# A helical minibinder against a DUF4926 domain

The starting design is a 90-residue minibinder that lays its first two helices across the strands of a DUF4926 domain-containing protein from Gammaproteobacteria. All structures and binding effects described here come from computation rather than experiment.

Target sequence: MCLGCFKSLREYDVVKVITEVKEQPKIEIGDIGTILLIFNNGEAFEVENILNNGDTKWQSTLTRKQIKWVKASE

Starting binder: MHVSLALQIIKYYVSVLNKNGLLTPHIIQKLREMLQIYREARKRKKLTKEDVDELQEKGQAIAEEVDIVNSPEWIEARKKVQEEVDKALN

Predicted structure:
């Protein structure tokens, strides 16, 4: 079982974009993001990609299938 | 005040909207605008009283728009938000 595929995600968990996100060219496969909000009982997530300098590259609503769990926030 | 309070406030409001099936694209966009307050506070590394007041005002405006200001769930969320704000202010 893939650890990141079926895990229940929580706010502040770190995730990775694993699918193409149409209509949002700033979002690239492989981008790391942090979950800020959880919608629709875990079906959709507001995710933010923060650059190394602290600036936001993008913030978007993504579905569970578009992301993979990387690690907990601590 | 700690910047995580901003997300905590927004999460209380999202919980009520979610349970009532009110997370339309329009409402989600308004929530994203509230998240901008959190992002700016995070850059400053400090959440101000003015930031908190704005979050509560925007949350109340959403509740007015979708007509839940008198629902028990909304009233409870507002009380919990105020309790967390009061703790943060001492």
């Amino acid at each position: 079982m893939c650890l990141g595929c079926f895990k229940s995600l929580r706010e502040y968990d770190v995730v990775k974009v694993i699918t193409e996100v149409k209509e949002q060219p700033k979002i690239e496969i492989g981008d790391i993001g942090t979950i800020l909000l959880i919608f629709n009982n875990g079906e959709a997530f507001e995710v933010e990609n923060i650059l190394n300098n602290g600036d936001t590259k993008w913030q978007s609503t993504l579905t569970r299938k578009q992301i993979k769990w990387v690690k907990a926030s601590e | 005040m700690h910047v995580s309070l901003a997300l905590q406030i927004i999460k209380y409001y999202v919980s009520v909207l979610n349970k009532n099936g009110l997370l339309t694209p329009h409402i989600i966009q308004k929530l994203r605008e509230m998240l901008q307050i959190y992002r700016e506070a995070r850059k400053r590394k400090k959440l101000t009283k003015e930031d908190v007041d704005e979050l509560q005002e925007k949350g109340q405006a959403i509740a007015e728009e979708v007509d839940i200001v008198n629902s028990p769930e909304w009233i409870e969320a507002r009380k919990k938000v105020q309790e967390e704000v009061d703790k943060a202010l001492n």

On helix 1, binder Leu7, Ile10 and Val14 cover target Tyr12, Leu37 and Phe39, and binder Asn18 hydrogen-bonds to the backbone of target Asn40. On helix 2, binder Arg32, Arg42 and Lys43 form salt bridges with target Glu46, Glu48 and Asp55, respectively.

Mutations always refer to the binder. Each mutant is built from, and compared with, the incumbent, the best design so far.

## Around target Tyr12 and Glu11

The first mutant combines S4M, Y38F and R39K, and predicted affinity rises sharply. Binder Ser4 and Tyr38 only graze target Tyr12, whereas the more hydrophobic Met4 and Phe38 pack against it. Binder Lys39 keeps arginine's hydrogen bond to target Gln59, adds one to Thr56 and forms a salt bridge with Glu48. Either change could outweigh the packing lost by binder Leu35 on target Glu46 and by binder Arg42 on target Ile50. All three mutations are carried forward.

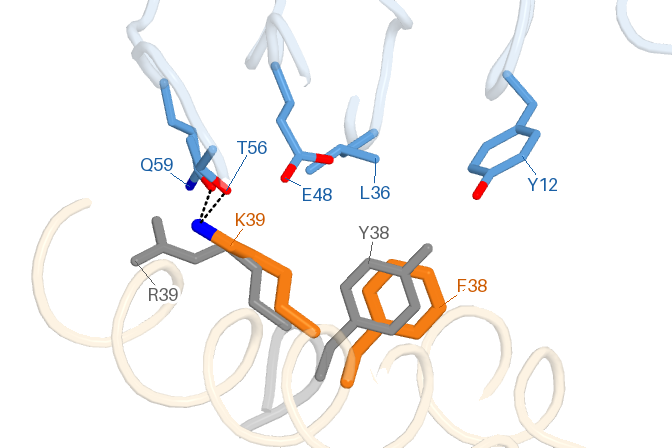
R39K and Y38F near target Tyr12, Glu48, Thr56 and Gln59, with old side chains gray, new ones orange and target residues blue. In every panel, a dashed line is a polar contact in that particular model; the text counts only contacts that most of the models share.

Adding K11A, S15D and E84D is expected to help. Binder Ala11 gives up lysine's salt bridge to target Glu11, and neither position 15 nor 84 makes a steady contact. Binder Arg42 does gain a hydrogen bond to target Tyr12, but the contacts at the mutated sites do not explain the gain. This mutant becomes the incumbent.

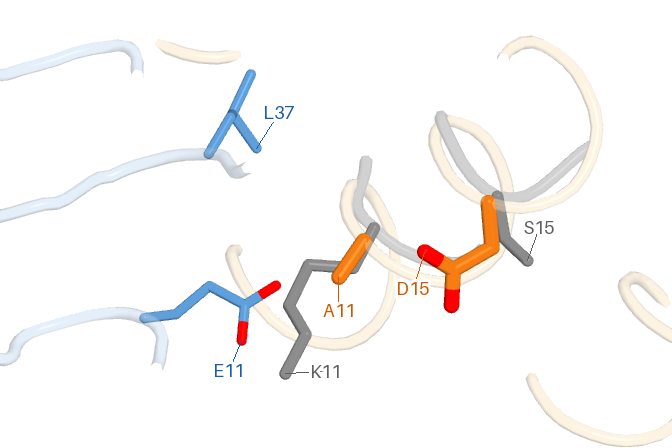
K11A and S15D, shown with target Glu11 and Leu37.

## The patch from target Leu36 to Asn41

With I10A, N18M and L23M, the design ranks much worse. Binder Ala10 hardly reaches target Leu37, which isoleucine covers. Binder Met18 packs against target Phe39, Asn40 and Asn41 but loses asparagine's hydrogen bonds to the latter two. In the binder's loop, Met23 preserves the contact with target Phe39, so positions 10 and 18 are the likelier causes.

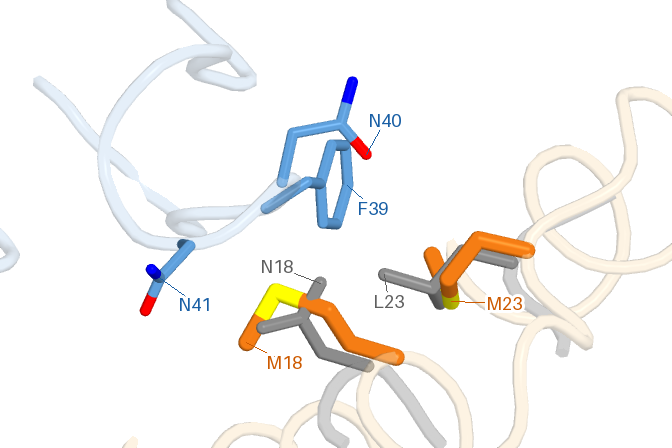
N18M and L23M beside target Phe39, Asn40 and Asn41.

The combination M4F, N18M and R42Q is predicted to be very harmful. No reliable binding pose emerges, so the new contacts are unknown. Besides replacing binder Asn18 and putting a rigid ring at position 4, it removes the charge that binder Arg42 offers target Glu48.

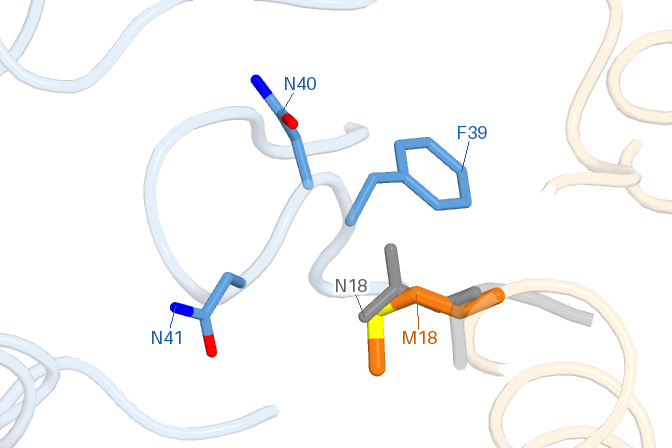
N18M with target Phe39, Asn40 and Asn41.

A mutant carrying I28V, L35M and F38Y is markedly inferior by the score. Binder Val28, a carbon shorter than isoleucine, loses target Phe39, while binder Met35 still covers target Leu36 and Leu37. Binder Tyr38 no longer packs on target Tyr12, and binder Arg42 loses its bond to that residue. Even conservative changes can apparently loosen this interface.

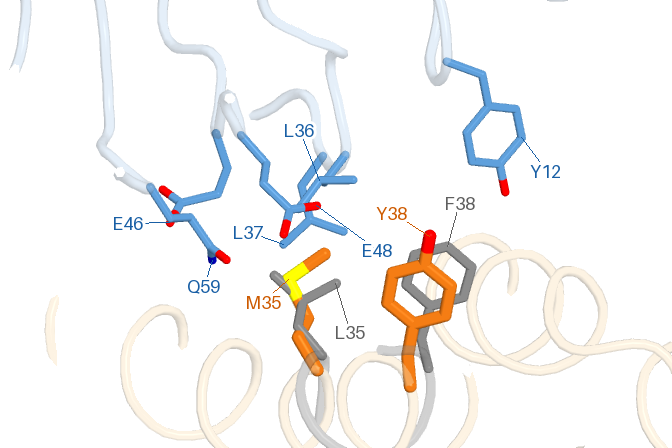
L35M and F38Y amid target Tyr12, Leu36, Leu37, Glu46, Glu48 and Gln59.

## Helix 2 and the acidic surface

Together, A11G, R32L and K43R are expected to hurt. Binder Leu32 still rests on target Glu46 but cannot reproduce arginine's salt bridge to it or its hydrogen bond to target Thr61. Binder Arg43, though positive, loses the bridge to target Asp55. Glycine at 11 may also loosen helix 1, where Val14 loses contact with target Leu37.

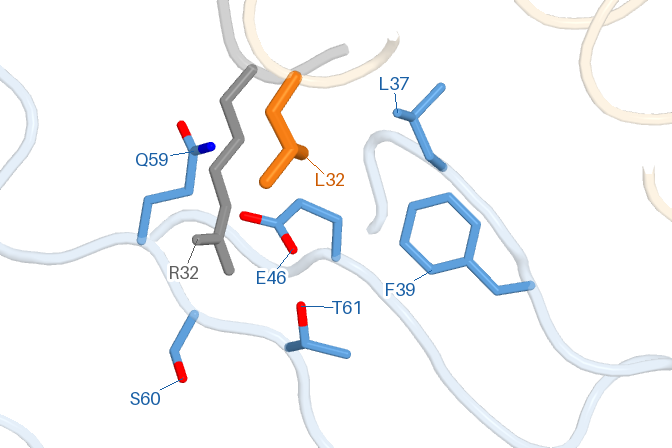
R32L near target Glu46 and Thr61.

Predicted affinity falls steeply with F38Y, K39R and K80R. Binder Tyr38 packs on target Leu36 instead of Tyr12. Binder Arg39 keeps the bond to target Gln59 but loses the Thr56 bond and the Glu48 salt bridge, and binder Arg42 again lets go of target Tyr12. Position 80 makes no steady contact, so the two reversions probably account for the loss.

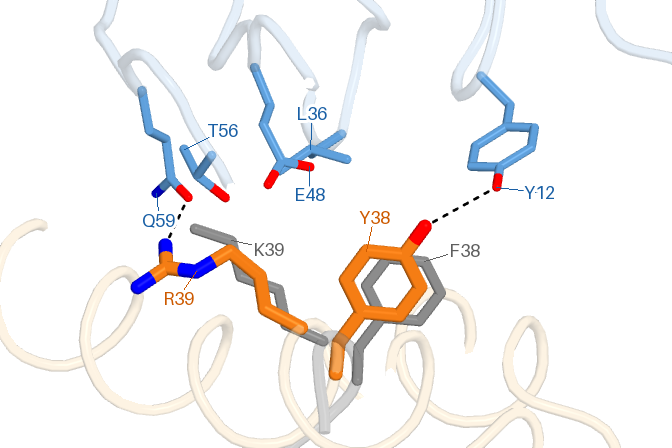
K39R and F38Y with target Tyr12, Leu36, Glu48, Thr56 and Gln59.

Next come A11L, R32L and K39E, which rank far worse. The model cannot place this binder with confidence. Two positive charges disappear from helix 2, and binder Glu39 would face target Glu48, making repulsion a plausible cause.

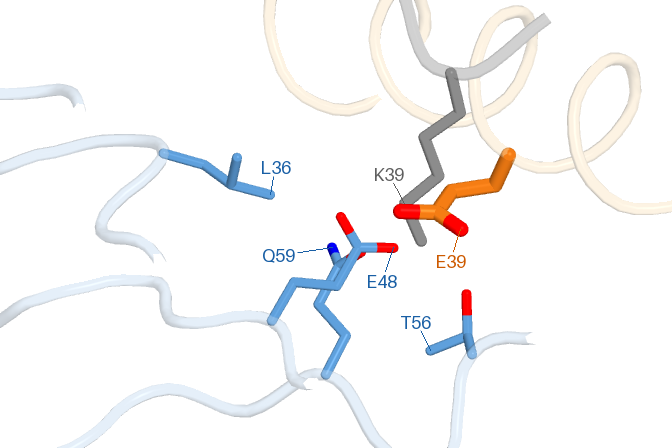
K39E near target Glu48, Thr56 and Gln59.

The set I10S, N18K and R32A is expected to hurt badly. Again the pose is uncertain. The mutations remove binder side chains that engage target Leu37, Asn40 and Glu46, and their separate costs cannot be distinguished.

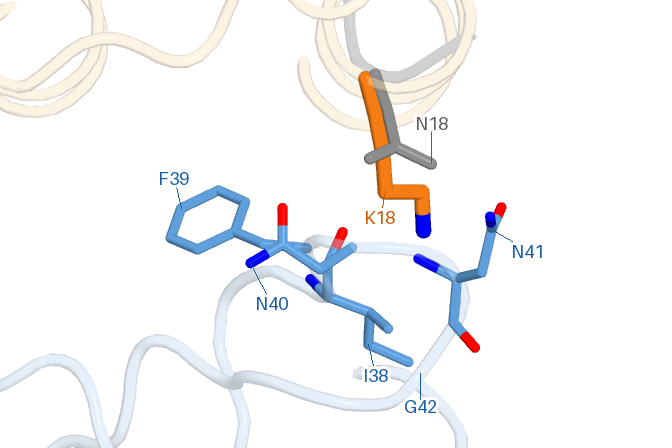
N18K, with the mutant laid onto the earlier design's pose, beside target Phe39, Asn40 and Asn41.

For V14L, K39R and K43R, the prediction is a large fall in affinity. The bigger binder Leu14 adds a contact with target Ile38, but neighboring Asn18 loses its bond to the target Asn40 backbone. Binder Arg39 bridges to target Glu48 yet misses Thr56, and binder Arg43 again misses target Asp55. Conserving charge does not conserve hydrogen-bond geometry.

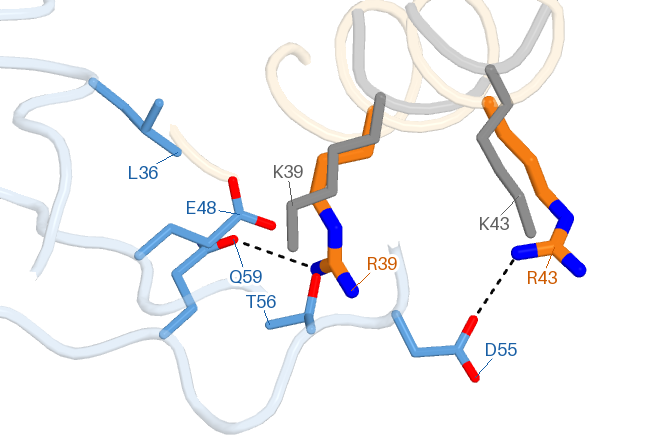
K39R and K43R facing target Glu48, Asp55, Thr56 and Gln59.

## Contacts spanning both helices

The mutant with L7Y, N18Q and K39A ranks far below the incumbent. Binder Tyr7 retains leucine's contact with target Tyr12, reaches Glu11 and Leu36, and hydrogen-bonds to the Leu36 backbone. However, binder Gln18 and Ala39 only brush the target, and the polar bonds of both positions vanish. These losses may mask any benefit from the tyrosine.

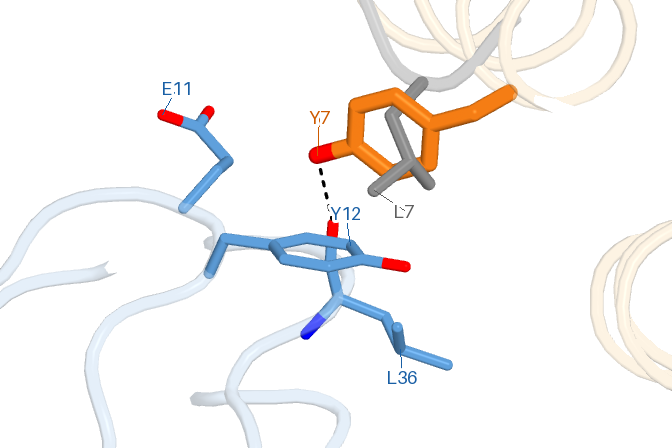
L7Y against target Glu11, Tyr12 and Leu36.

Introducing A11E, R32Q and R42I is predicted to be highly harmful. No dependable pose is found. The binder loses the arginines that pair with target Glu46 and Glu48 and gains an acid near target Glu11, all plausibly unfavorable on a negative surface.

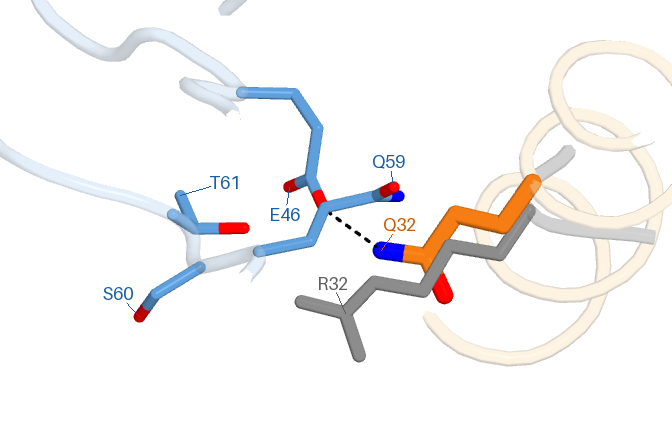
R32Q near target Glu46 and Thr61.

With A11N, N18A and F38V, the design is inferior by the score. Binder Asn11 gains hydrogen bonds to the backbone of target Leu36 and Ile38 and packs on Leu37. Against this, binder Ala18 loses asparagine's bonds and binder Val38 falls short of target Tyr12. Binder Val14 and Arg42 also lose target Leu37 and Tyr12, respectively, so the new bonds seem insufficient compensation.

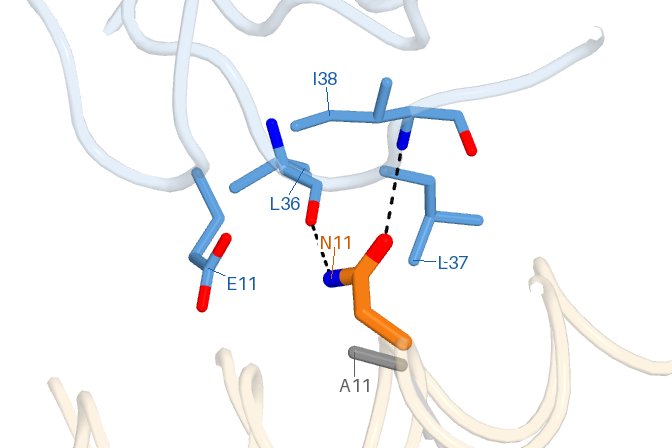
A11N alongside target Leu36, Leu37 and Ile38.

The mutations A11D, R32Y and L35M send predicted affinity far down. The binding pose is unresolved. Binder Met35 kept its packing in an earlier mutant, so suspicion falls on the lost salt bridge to target Glu46 and the new acid near target Glu11.

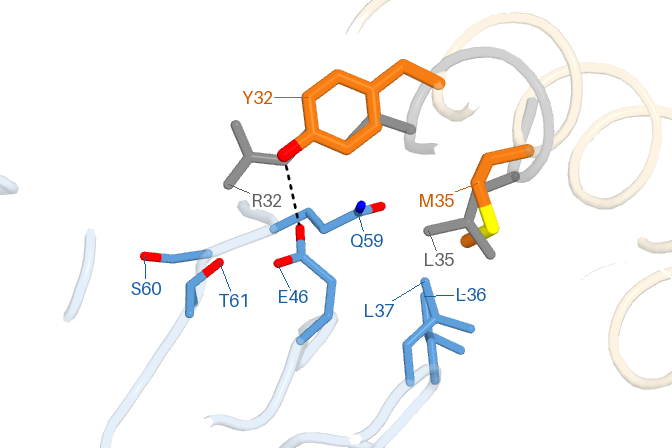
R32Y and L35M with target Leu36, Leu37, Glu46 and Thr61.

Combining M4S, N18Q and K39R ranks much worse. Binder Ser4 loses target Tyr12, as does binder Arg42, and binder Arg39 retains only the bond to target Gln59. Binder Gln18 reaches the target Asn40 backbone this time, though it makes no bond to Asn41. The reversions at 4 and 39 are plausible contributors.

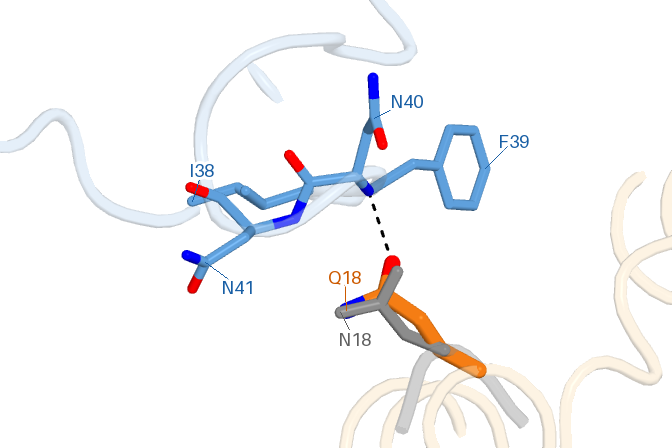
N18Q beside target Ile38, Phe39, Asn40 and Asn41.

The set L23I, K46Y and K79R is predicted to be helpful. Binder Ile23 packs on target Phe39 as leucine does, while binder positions 46 and 79 make no steady target contact. Binder Asn18 gains packing on target Phe39 and a bond to the Ile38 backbone, although binder Asp15 now lies near the like-charged target Glu11. A subtle repositioning may explain the gain, but no single mutation can be credited. All three are kept.

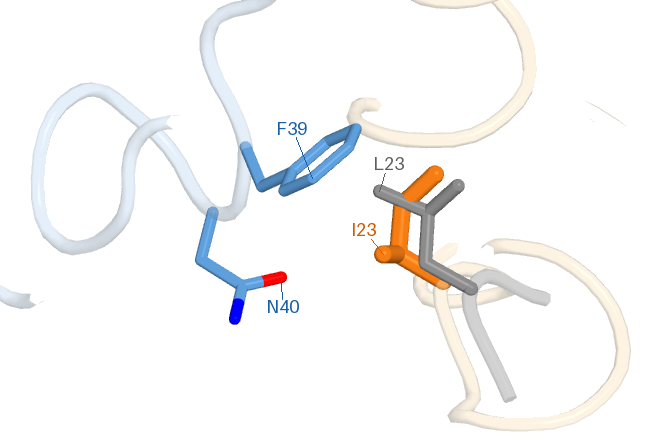
L23I next to target Phe39 and Asn40.

## The assembled interface

This last mutant is the best overall, ranking far above the start with a confidently modelled interface. It carries S4M, K11A, S15D, L23I, Y38F, R39K, K46Y, K79R and E84D.

Final binder: MHVMLALQIIAYYVDVLNKNGLITPHIIQKLREMLQIFKEARKRKYLTKEDVDELQEKGQAIAEEVDIVNSPEWIEARRKVQEDVDKALN

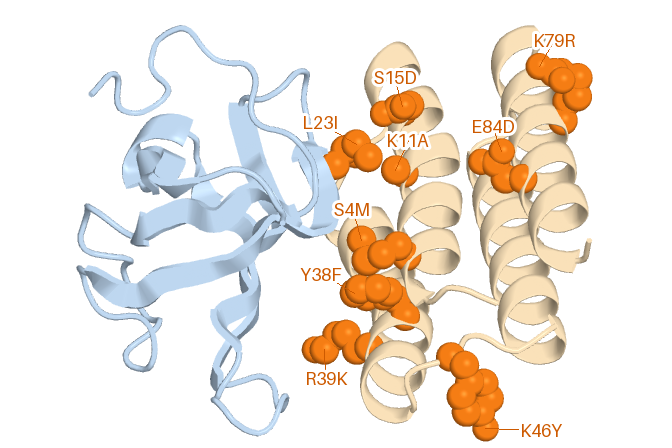
The final complex, with the target pale blue, the binder pale orange and side chains that differ from the start as orange spheres.

Because mutations always came in groups, the preferences at individual positions are inferences. The predictions favor continuous hydrophobic cover: binder Met4, Leu7 and Phe38 on target Tyr12, and binder Ile10, Val14, Ile23, Ile28, Leu31 and Leu35 across target Leu36, Leu37 and Phe39. At the edge of this patch, they favor Asn18 on the binder, bonding to the target backbone.

Along helix 2, the predictions favor specific positive side chains: Arg32 for target Glu46 and Thr61, Lys39 for target Glu48, Thr56 and Gln59, Arg42 for target Glu48 and Tyr12, and Lys43 for target Asp55. They argue against neutralizing or reversing these charges, using arginine at binder position 39 or 43, shrinking the hydrophobic contacts, or placing tyrosine at 38 or an acid at 11.